The target is a bacterial cell wall hydrolase SleB domain-containing protein: MMSFIEGVLWLTLNIYHEARSEPQIGKLAVAHVTLNRALEKNQSVEEVVTAPYQFSWTFTKNSYLPREPEAFKECFRTALKAMISPDFTNGATYYHRKDIHPAWADSLTYVAQWGDHKFYRR

The starting binder is a nanobody of 121 residues: QVQLVESGGGLVQAGGSLRLSCAASGFTGSIVLMHWYRQAPGKEREWVAAIEADSGSAHYADSVKGRFTISRDNAKNTVYLQMNSLKPEDTAVYYCNVLIERGFINLGAYWGQGTQVTVSS

The two are predicted to dock like this:
Amino acid sequence: MMSFIEGVLWLTLNIYHEARSEPQIGKLAVAHVTLNRALEKNQSVEEVVTAPYQFSWTFTKNSYLPREPEAFKECFRTALKAMISPDFTNGATYYHRKDIHPAWADSLTYVAQWGDHKFYRR
Amino acid sequence: QVQLVESGGGLVQAGGSLRLSCAASGFTGSIVLMHWYRQAPGKEREWVAAIEADSGSAHYADSVKGRFTISRDNAKNTVYLQMNSLKPEDTAVYYCNVLIERGFINLGAYWGQGTQVTVSS
């Protein structure tokens, strides 16, 4: 029970900080990237989200407390939906904002754009 | 309990069209998200398209953009996939998947049994 609740909370926080303004499909895609990384690395959601340099919000913020409670509720619902839904991202484990072109994207398989982010798998 | 029935598959020549339907029944609550997936022989299942029930916002895999259109009829709890300009590479069993919401945390995801689409060259 505690590990499940902690997983949902960390997934929710990651969606909130990474994608809270994205459409539902984009939030779900970020959630599936997080879950896919957890499965690939055999790690908990907490371990994936808090790993060094994976998600900048974990090391640049003074507090993880959400400031937008309605957005947080929507991200929580999205986390629950993702945990019971099939992965629609075809195993995506990377994403970036559509407006940039990181070097690593050239060596990965493009999956799709959902919202303002482009998603990739190995 | 929850039943998803796909229909509309069949044999068609390349360049032709088919329209798939997936009707959901046997549940309370509301469908919130609907997907189509497909699985070709010897391949992993792949995502094809999704539609958000409330907004009608539709999303597509790059391989089908411009050729396939997903739509829904919320009153009938039915999702559709209009497939135009079909190619032999589109040959697969097509599955619908729906996410049903009955309450804030009362959610379920369900699969249909699939409908065969065969595109001859």

The site of interest on the target includes helical residues such as Ile25, Arg77, Leu80, Lys81 and Ile84, a loop bearing Pro86 and Phe88, and a strand from Tyr110 to Trp114. Numbering is sequential along each chain and follows no antibody scheme. All structures and binding outcomes here come from computation, not measurement. We begin with the starting nanobody as the best design so far, though it has no reliable pose on the target.

Problem: In the first trial, do alanine 50 to histidine in CDR2 and asparagine 97 to glutamate in CDR3 weaken or strengthen association with the target?

Solution: They are predicted to weaken it. One adds a polar ring and the other a negative charge, but neither design has a dependable pose to explain the result.

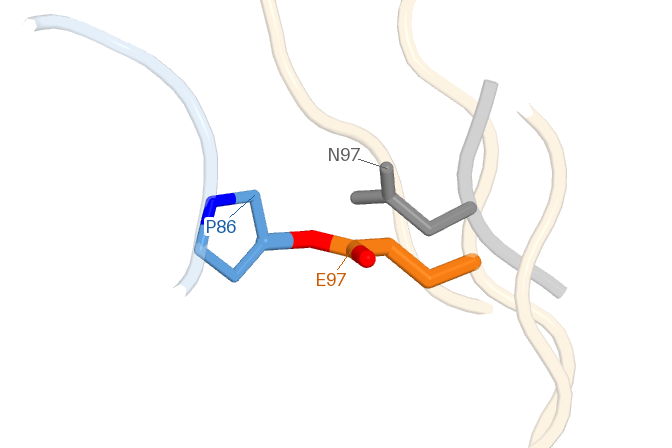
Asparagine 97 to glutamate is shown with target Pro86, the old side chain in gray, the new in orange and the target in blue. Dashes in these pictures mark polar contacts in a single prediction; the text counts only contacts that most of the models share.

Problem: How would you describe the impact of alanine 50 to tyrosine with glycine 103 to proline in CDR3?

Solution: Negative, by prediction. Tyrosine adds bulk and proline restricts the backbone, but the binder's placement stays uncertain, and neither mutation can be singled out.

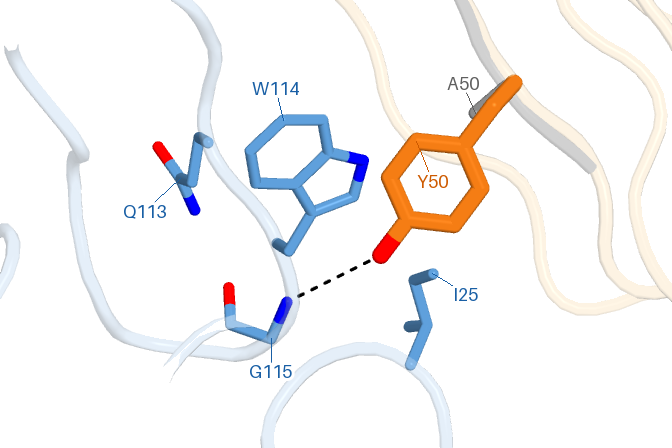
Alanine 50 to tyrosine appears with target Ile25, Gln113 and Trp114, the old binder laid onto the new pose.

Problem: With asparagine 97 to serine and glycine 103 to isoleucine, would binding be weaker than in the best design so far, or stronger?

Solution: Weaker, the prediction says. CDR3 gets a shorter polar side chain and a branched hydrophobic one, with no trustworthy contacts to interpret.

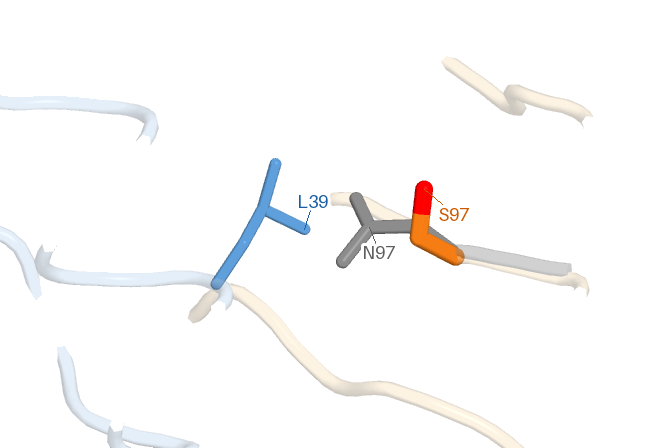
Asparagine 97 to serine appears with target Leu39, the old binder overlaid on the new pose.

Problem: Would glutamate 101 to tryptophan, in CDR3, hurt how this binder sticks?

Solution: Yes, it is predicted to hurt. Either the lost charge or the large new ring could be responsible, and without a settled pose we cannot tell.

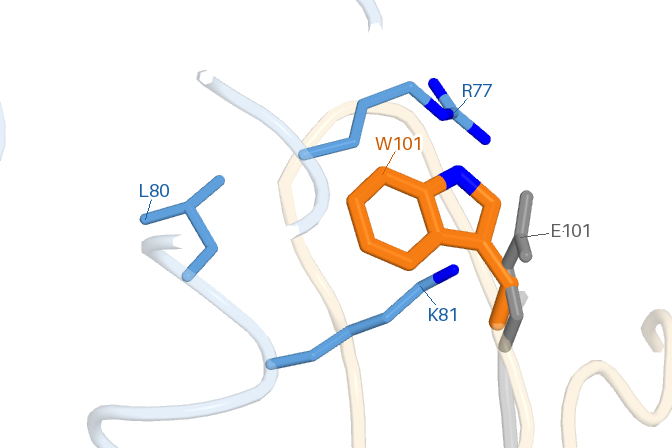
Glutamate 101 to tryptophan is shown with target Arg77, Leu80 and Lys81.

Problem: Does the binder lose affinity with glutamate 101 to lysine and leucine 107 to isoleucine, both in CDR3?

Solution: Yes, predicted affinity is lost. Reversing a charge is more drastic than moving a branch, but the mutations come together and the pose remains unresolved.

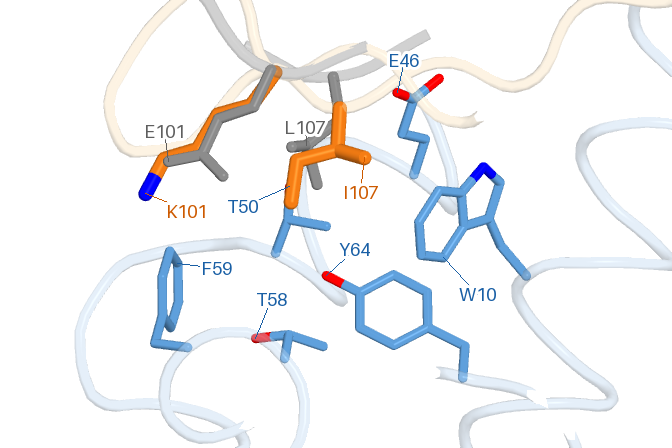
Glutamate 101 to lysine and leucine 107 to isoleucine appear with target residues including Trp10, Glu46 and Phe59, the old binder overlaid on the new pose.

Problem: If glycine 103 to tyrosine were the only difference from the best design so far, would binding remain the same?

Solution: No, it is expected to decrease. The loop may need glycine's flexibility, though no reliable structure confirms this.

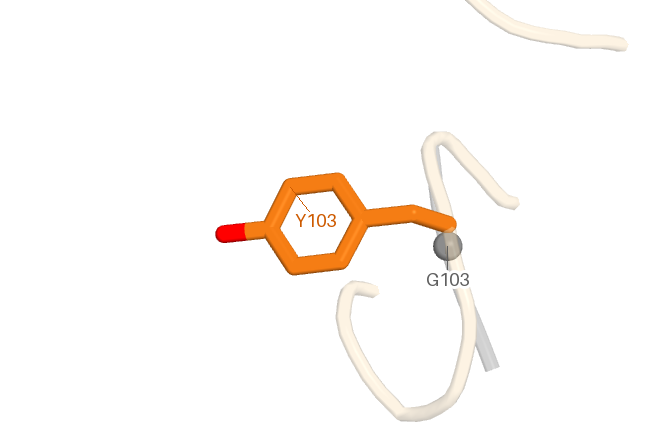
Glycine 103 to tyrosine is shown, with no target residue near enough to draw.

Problem: Do leucine 107 to lysine and alanine 109 to glycine, in CDR3, weaken or strengthen the association?

Solution: They weaken it, as modelled. Both reduce the loop's hydrophobic character, but the pose is again too uncertain to supply a cause. The starting nanobody remains the best design so far.

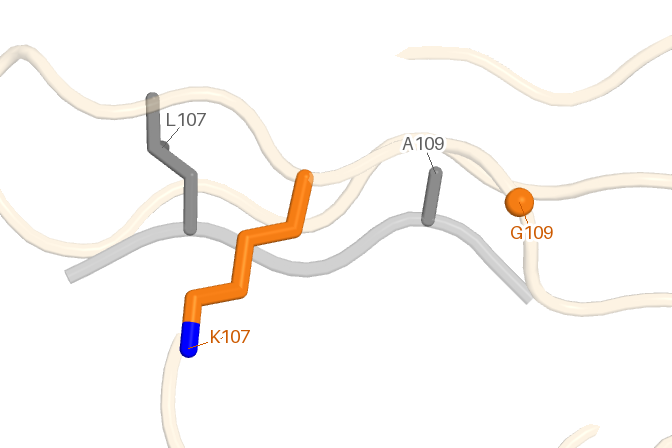
Leucine 107 to lysine and alanine 109 to glycine appear with the old binder overlaid on the new pose and no target residue nearby.

Problem: What impact would you expect from histidine 35 to phenylalanine in CDR1, together with alanine 109 to serine?

Solution: A positive one is predicted. The binder now takes a well-defined pose, with its Phe35 against target Phe88 and its Ser109 against target Ile84. A nonpolar ring plausibly suits Phe88 better than polar histidine does, although this trial cannot divide the credit. Both mutations carry forward.

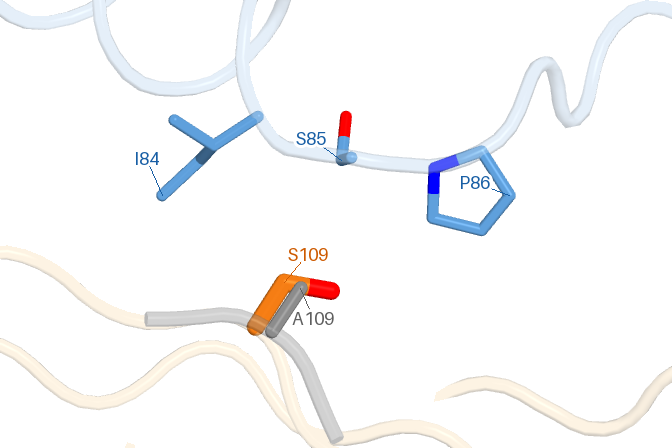
Alanine 109 to serine is shown with target Ile84, Ser85 and Pro86.

Problem: Would histidine 59 to leucine in CDR2, with serine 109 to tyrosine, make binding weaker or stronger than in the best design so far?

Solution: Much weaker, by prediction. Beforehand, binder His59 rests against target Ile25 and Trp114, and binder Ser109 against target Ile84. Afterwards, no dependable pose remains. Leucine may be a poor substitute for a flat ring, or tyrosine may be too large for position 109.

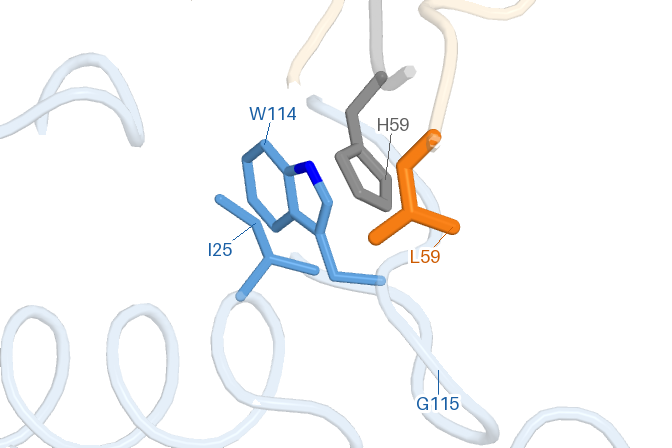
Histidine 59 to leucine is shown with target Ile25, Trp114 and Gly115.

Problem: Would glycine 103 to methionine hurt the binder's hold on the target?

Solution: Yes, it is predicted to hurt. Binder Gly103 makes a backbone hydrogen bond to target Arg77, and with methionine the whole pose becomes uncertain. Glycine may allow a loop shape that other residues resist, which also fits the proline, isoleucine and tyrosine trials.

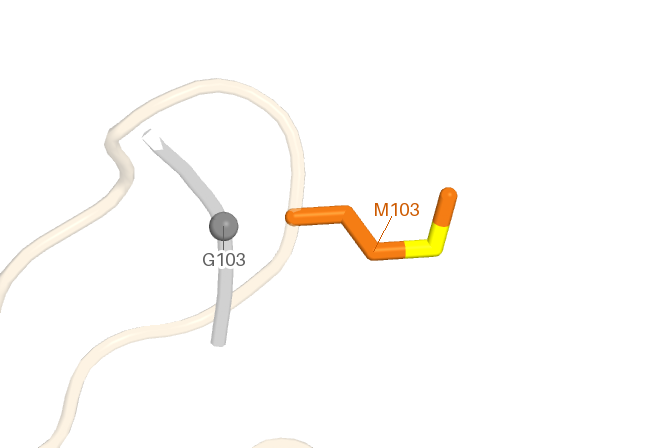
Glycine 103 to methionine is shown, with no target residue within drawing range.

Problem: Does a variant with leucine 33 to isoleucine in CDR1 and phenylalanine 104 to valine in CDR3 lose affinity?

Solution: No, it gains predicted affinity. Binder Phe104 lies against target Lys73, Phe76 and Arg77 and makes a backbone hydrogen bond to Arg77, while valine keeps only the packing against Arg77. Binder Leu33 contacts target Gln24, while isoleucine just grazes Gln24 and Leu28.

Elsewhere, binder Glu52 gains contact with target Ile25 and binder Leu107 with target Ile84, as binder Ile105 eases off target Leu80. Both mutated residues touch less, so the benefit may come from the interface settling differently. Both mutations are kept.

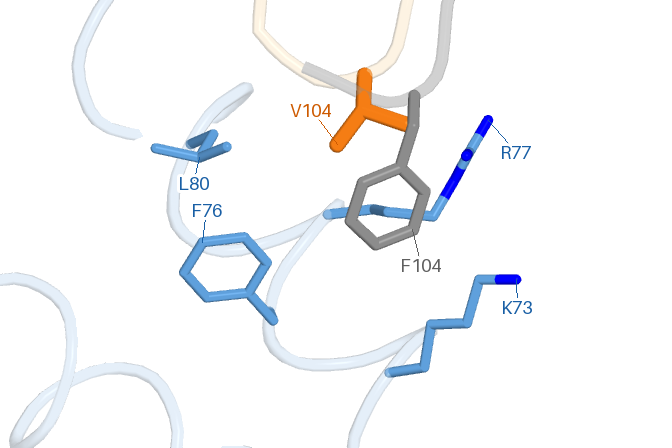
Phenylalanine 104 to valine is shown with target Lys73, Phe76, Arg77 and Leu80.

Problem: If isoleucine 105 to methionine, in CDR3, were the only change, would binding remain the same?

Solution: No, it is computed to decrease. Isoleucine only brushes target Leu80, whereas methionine lies against both Phe76 and Leu80. Binder Ile33 also gains target Gln24, but binder Leu99 shifts from target Lys81 to Ser85, and the contacts just gained by binder Glu52 and Leu107 disappear. The longer side chain may improve its own fit at the expense of others.

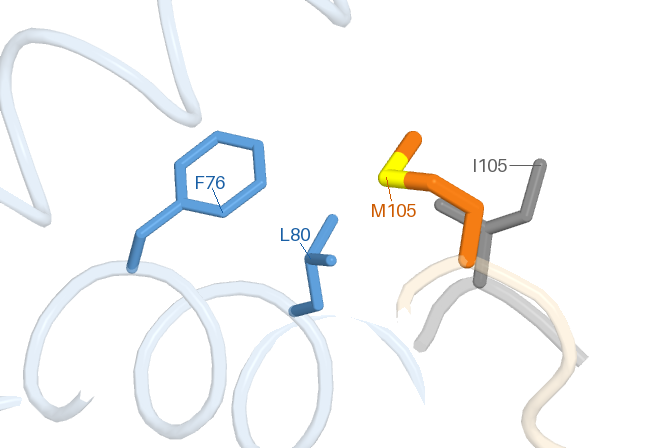
Isoleucine 105 to methionine is shown with target Phe76 and Leu80.

Problem: Does glutamate 101 to asparagine weaken or strengthen the association?

Solution: It is predicted to weaken it greatly. Binder Glu101 forms salt bridges with target Arg77 and Lys81. Shorter, neutral asparagine cannot, and the binder loses its defined placement. A need for negative charge here would also fit the tryptophan and lysine trials.

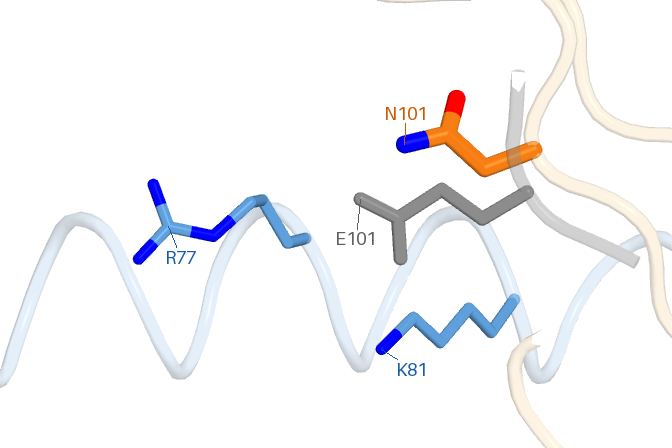
Glutamate 101 to asparagine is shown with target Arg77 and Lys81.

Problem: How would you describe the impact of phenylalanine 35 to tryptophan with leucine 107 to threonine?

Solution: Strongly negative, as modelled. Before the change, binder Phe35 meets target Phe88, and binder Leu107 sits among target Leu80, Lys81 and Ile84. The variant cannot be placed reliably. Tryptophan may crowd the first patch, or small, polar threonine may leave the second poorly covered.

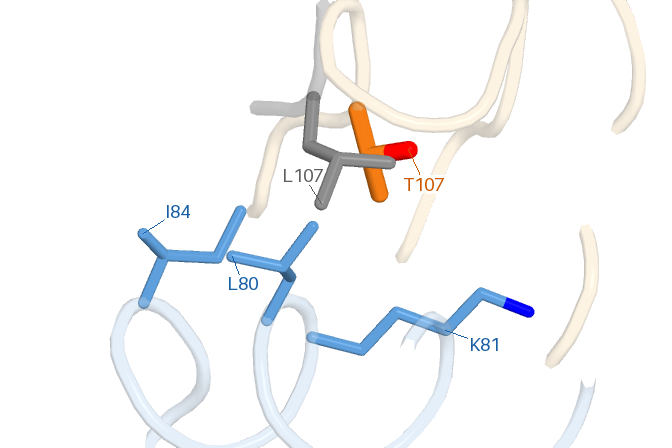
Leucine 107 to threonine is shown with target Leu80, Lys81 and Ile84.

Problem: Would the leucine 107 to phenylalanine variant bind more weakly than the best design so far, or more strongly?

Solution: Far more strongly, by prediction. Phenylalanine keeps leucine's contacts with target Leu80, Lys81 and Ile84 and adds Arg77. Its broad ring probably covers more of this helix face, where the hydrocarbon stems of arginine and lysine extend the hydrophobic surface.

Binder Val104 trades packing against target Arg77 for a backbone hydrogen bond to it, and binder Ile105 and Ser109 gain target Leu80 and Ser85, respectively. Binder Tyr37 loses a hydrogen bond to the backbone of target Pro86. The mutation carries forward.

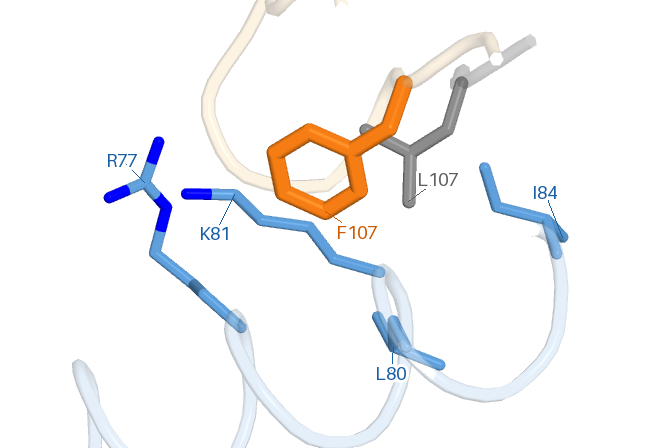
Leucine 107 to phenylalanine is shown with target Arg77, Leu80, Lys81 and Ile84.

Problem: Would isoleucine 105 to glutamine hurt how the binder sticks?

Solution: Yes, it is expected to hurt. Glutamine keeps isoleucine's contact with target Leu80 and adds Phe76, but these nonpolar side chains probably offer its amide little in return for the water it displaces.

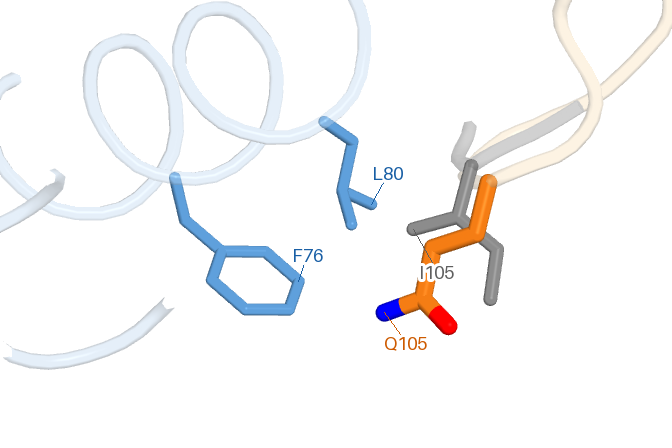
Isoleucine 105 to glutamine is shown with target Phe76 and Leu80.

Problem: Does the binder lose affinity with valine 104 to phenylalanine, which restores the starting residue?

Solution: No, predicted affinity is roughly preserved. Both residues make the backbone hydrogen bond to target Arg77, and the ring's added packing against target Lys73 and Arg77 brings no clear benefit. The backbone may matter more than the side chain here. Valine stays.

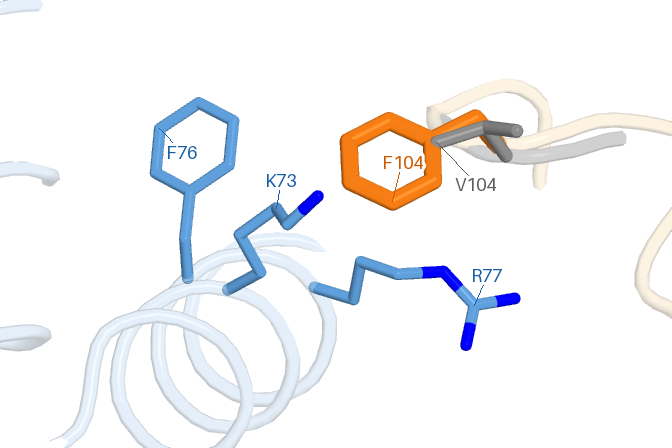
Valine 104 to phenylalanine is shown with target Lys73, Phe76 and Arg77.

Problem: If isoleucine 33 to leucine and isoleucine 105 to leucine were the only differences, would binding remain the same?

Solution: No, it is predicted to decrease. Binder residue 33 moves from target Ile25 to Gln24, and binder residue 105 adds target Phe76 to its contact with Leu80. Meanwhile, binder Trp47 loses target Ala112, binder Glu52 loses target Ile25, and binder Glu101 loses its salt bridge to target Lys81. Altered branching seems to shift the wider interface, though either mutation could be responsible.

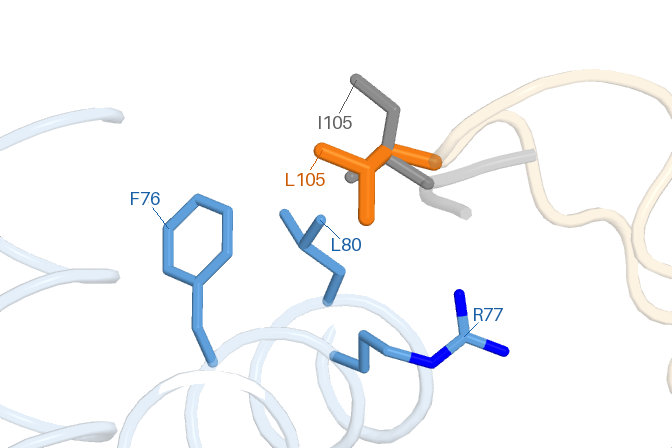
Isoleucine 105 to leucine is shown with target Phe76, Arg77 and Leu80.

The best design overall combines leucine 33 to isoleucine, histidine 35 to phenylalanine, phenylalanine 104 to valine, leucine 107 to phenylalanine and alanine 109 to serine. It has a confidently modelled interface and is predicted to bind far better than the start.

Its sequence is: QVQLVESGGGLVQAGGSLRLSCAASGFTGSIVIMFWYRQAPGKEREWVAAIEADSGSAHYADSVKGRFTISRDNAKNTVYLQMNSLKPEDTAVYYCNVLIERGVINFGSYWGQGTQVTVSS

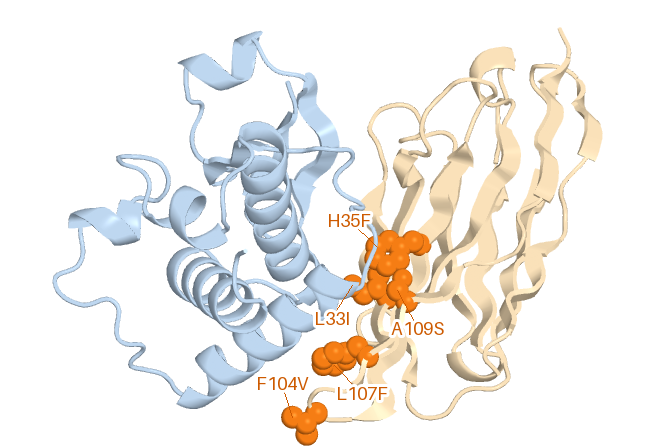
The whole final complex shows the target in pale blue and the binder in pale orange, with side chains that differ from the start as orange spheres.

So what does this target want from a binder? Along the target helix bearing Arg77, Leu80, Lys81 and Ile84, the predictions favor a negative charge beside an aromatic ring. Binder Glu101 pairs with the basic residues and binder Phe107 covers the nonpolar surface, and each is supported by a single-mutation trial. Between them, the predictions favor glycine at 103 and isoleucine at 105, while 104 accepts valine or phenylalanine.

At the target's Pro86 and Phe88, the favored design presents aromatic residues: Phe35 and the framework's Tyr37, Trp47 and Trp111. Its Ile33, Glu52 and His59 meet target Ile25, and its small Ser109 fits against target Ile84 and Ser85. These preferences are less certain, since they rest on paired mutations or on the modelled structure alone.

The predictions argue against removing the binder's charge at 101 or replacing its Gly103, and more tentatively against polar residues at 107 or bulk at 109. They also discourage adding contacts for their own sake: methionine, glutamine and leucine at binder position 105 all reach target Phe76, yet each belongs to a design predicted to bind more weakly.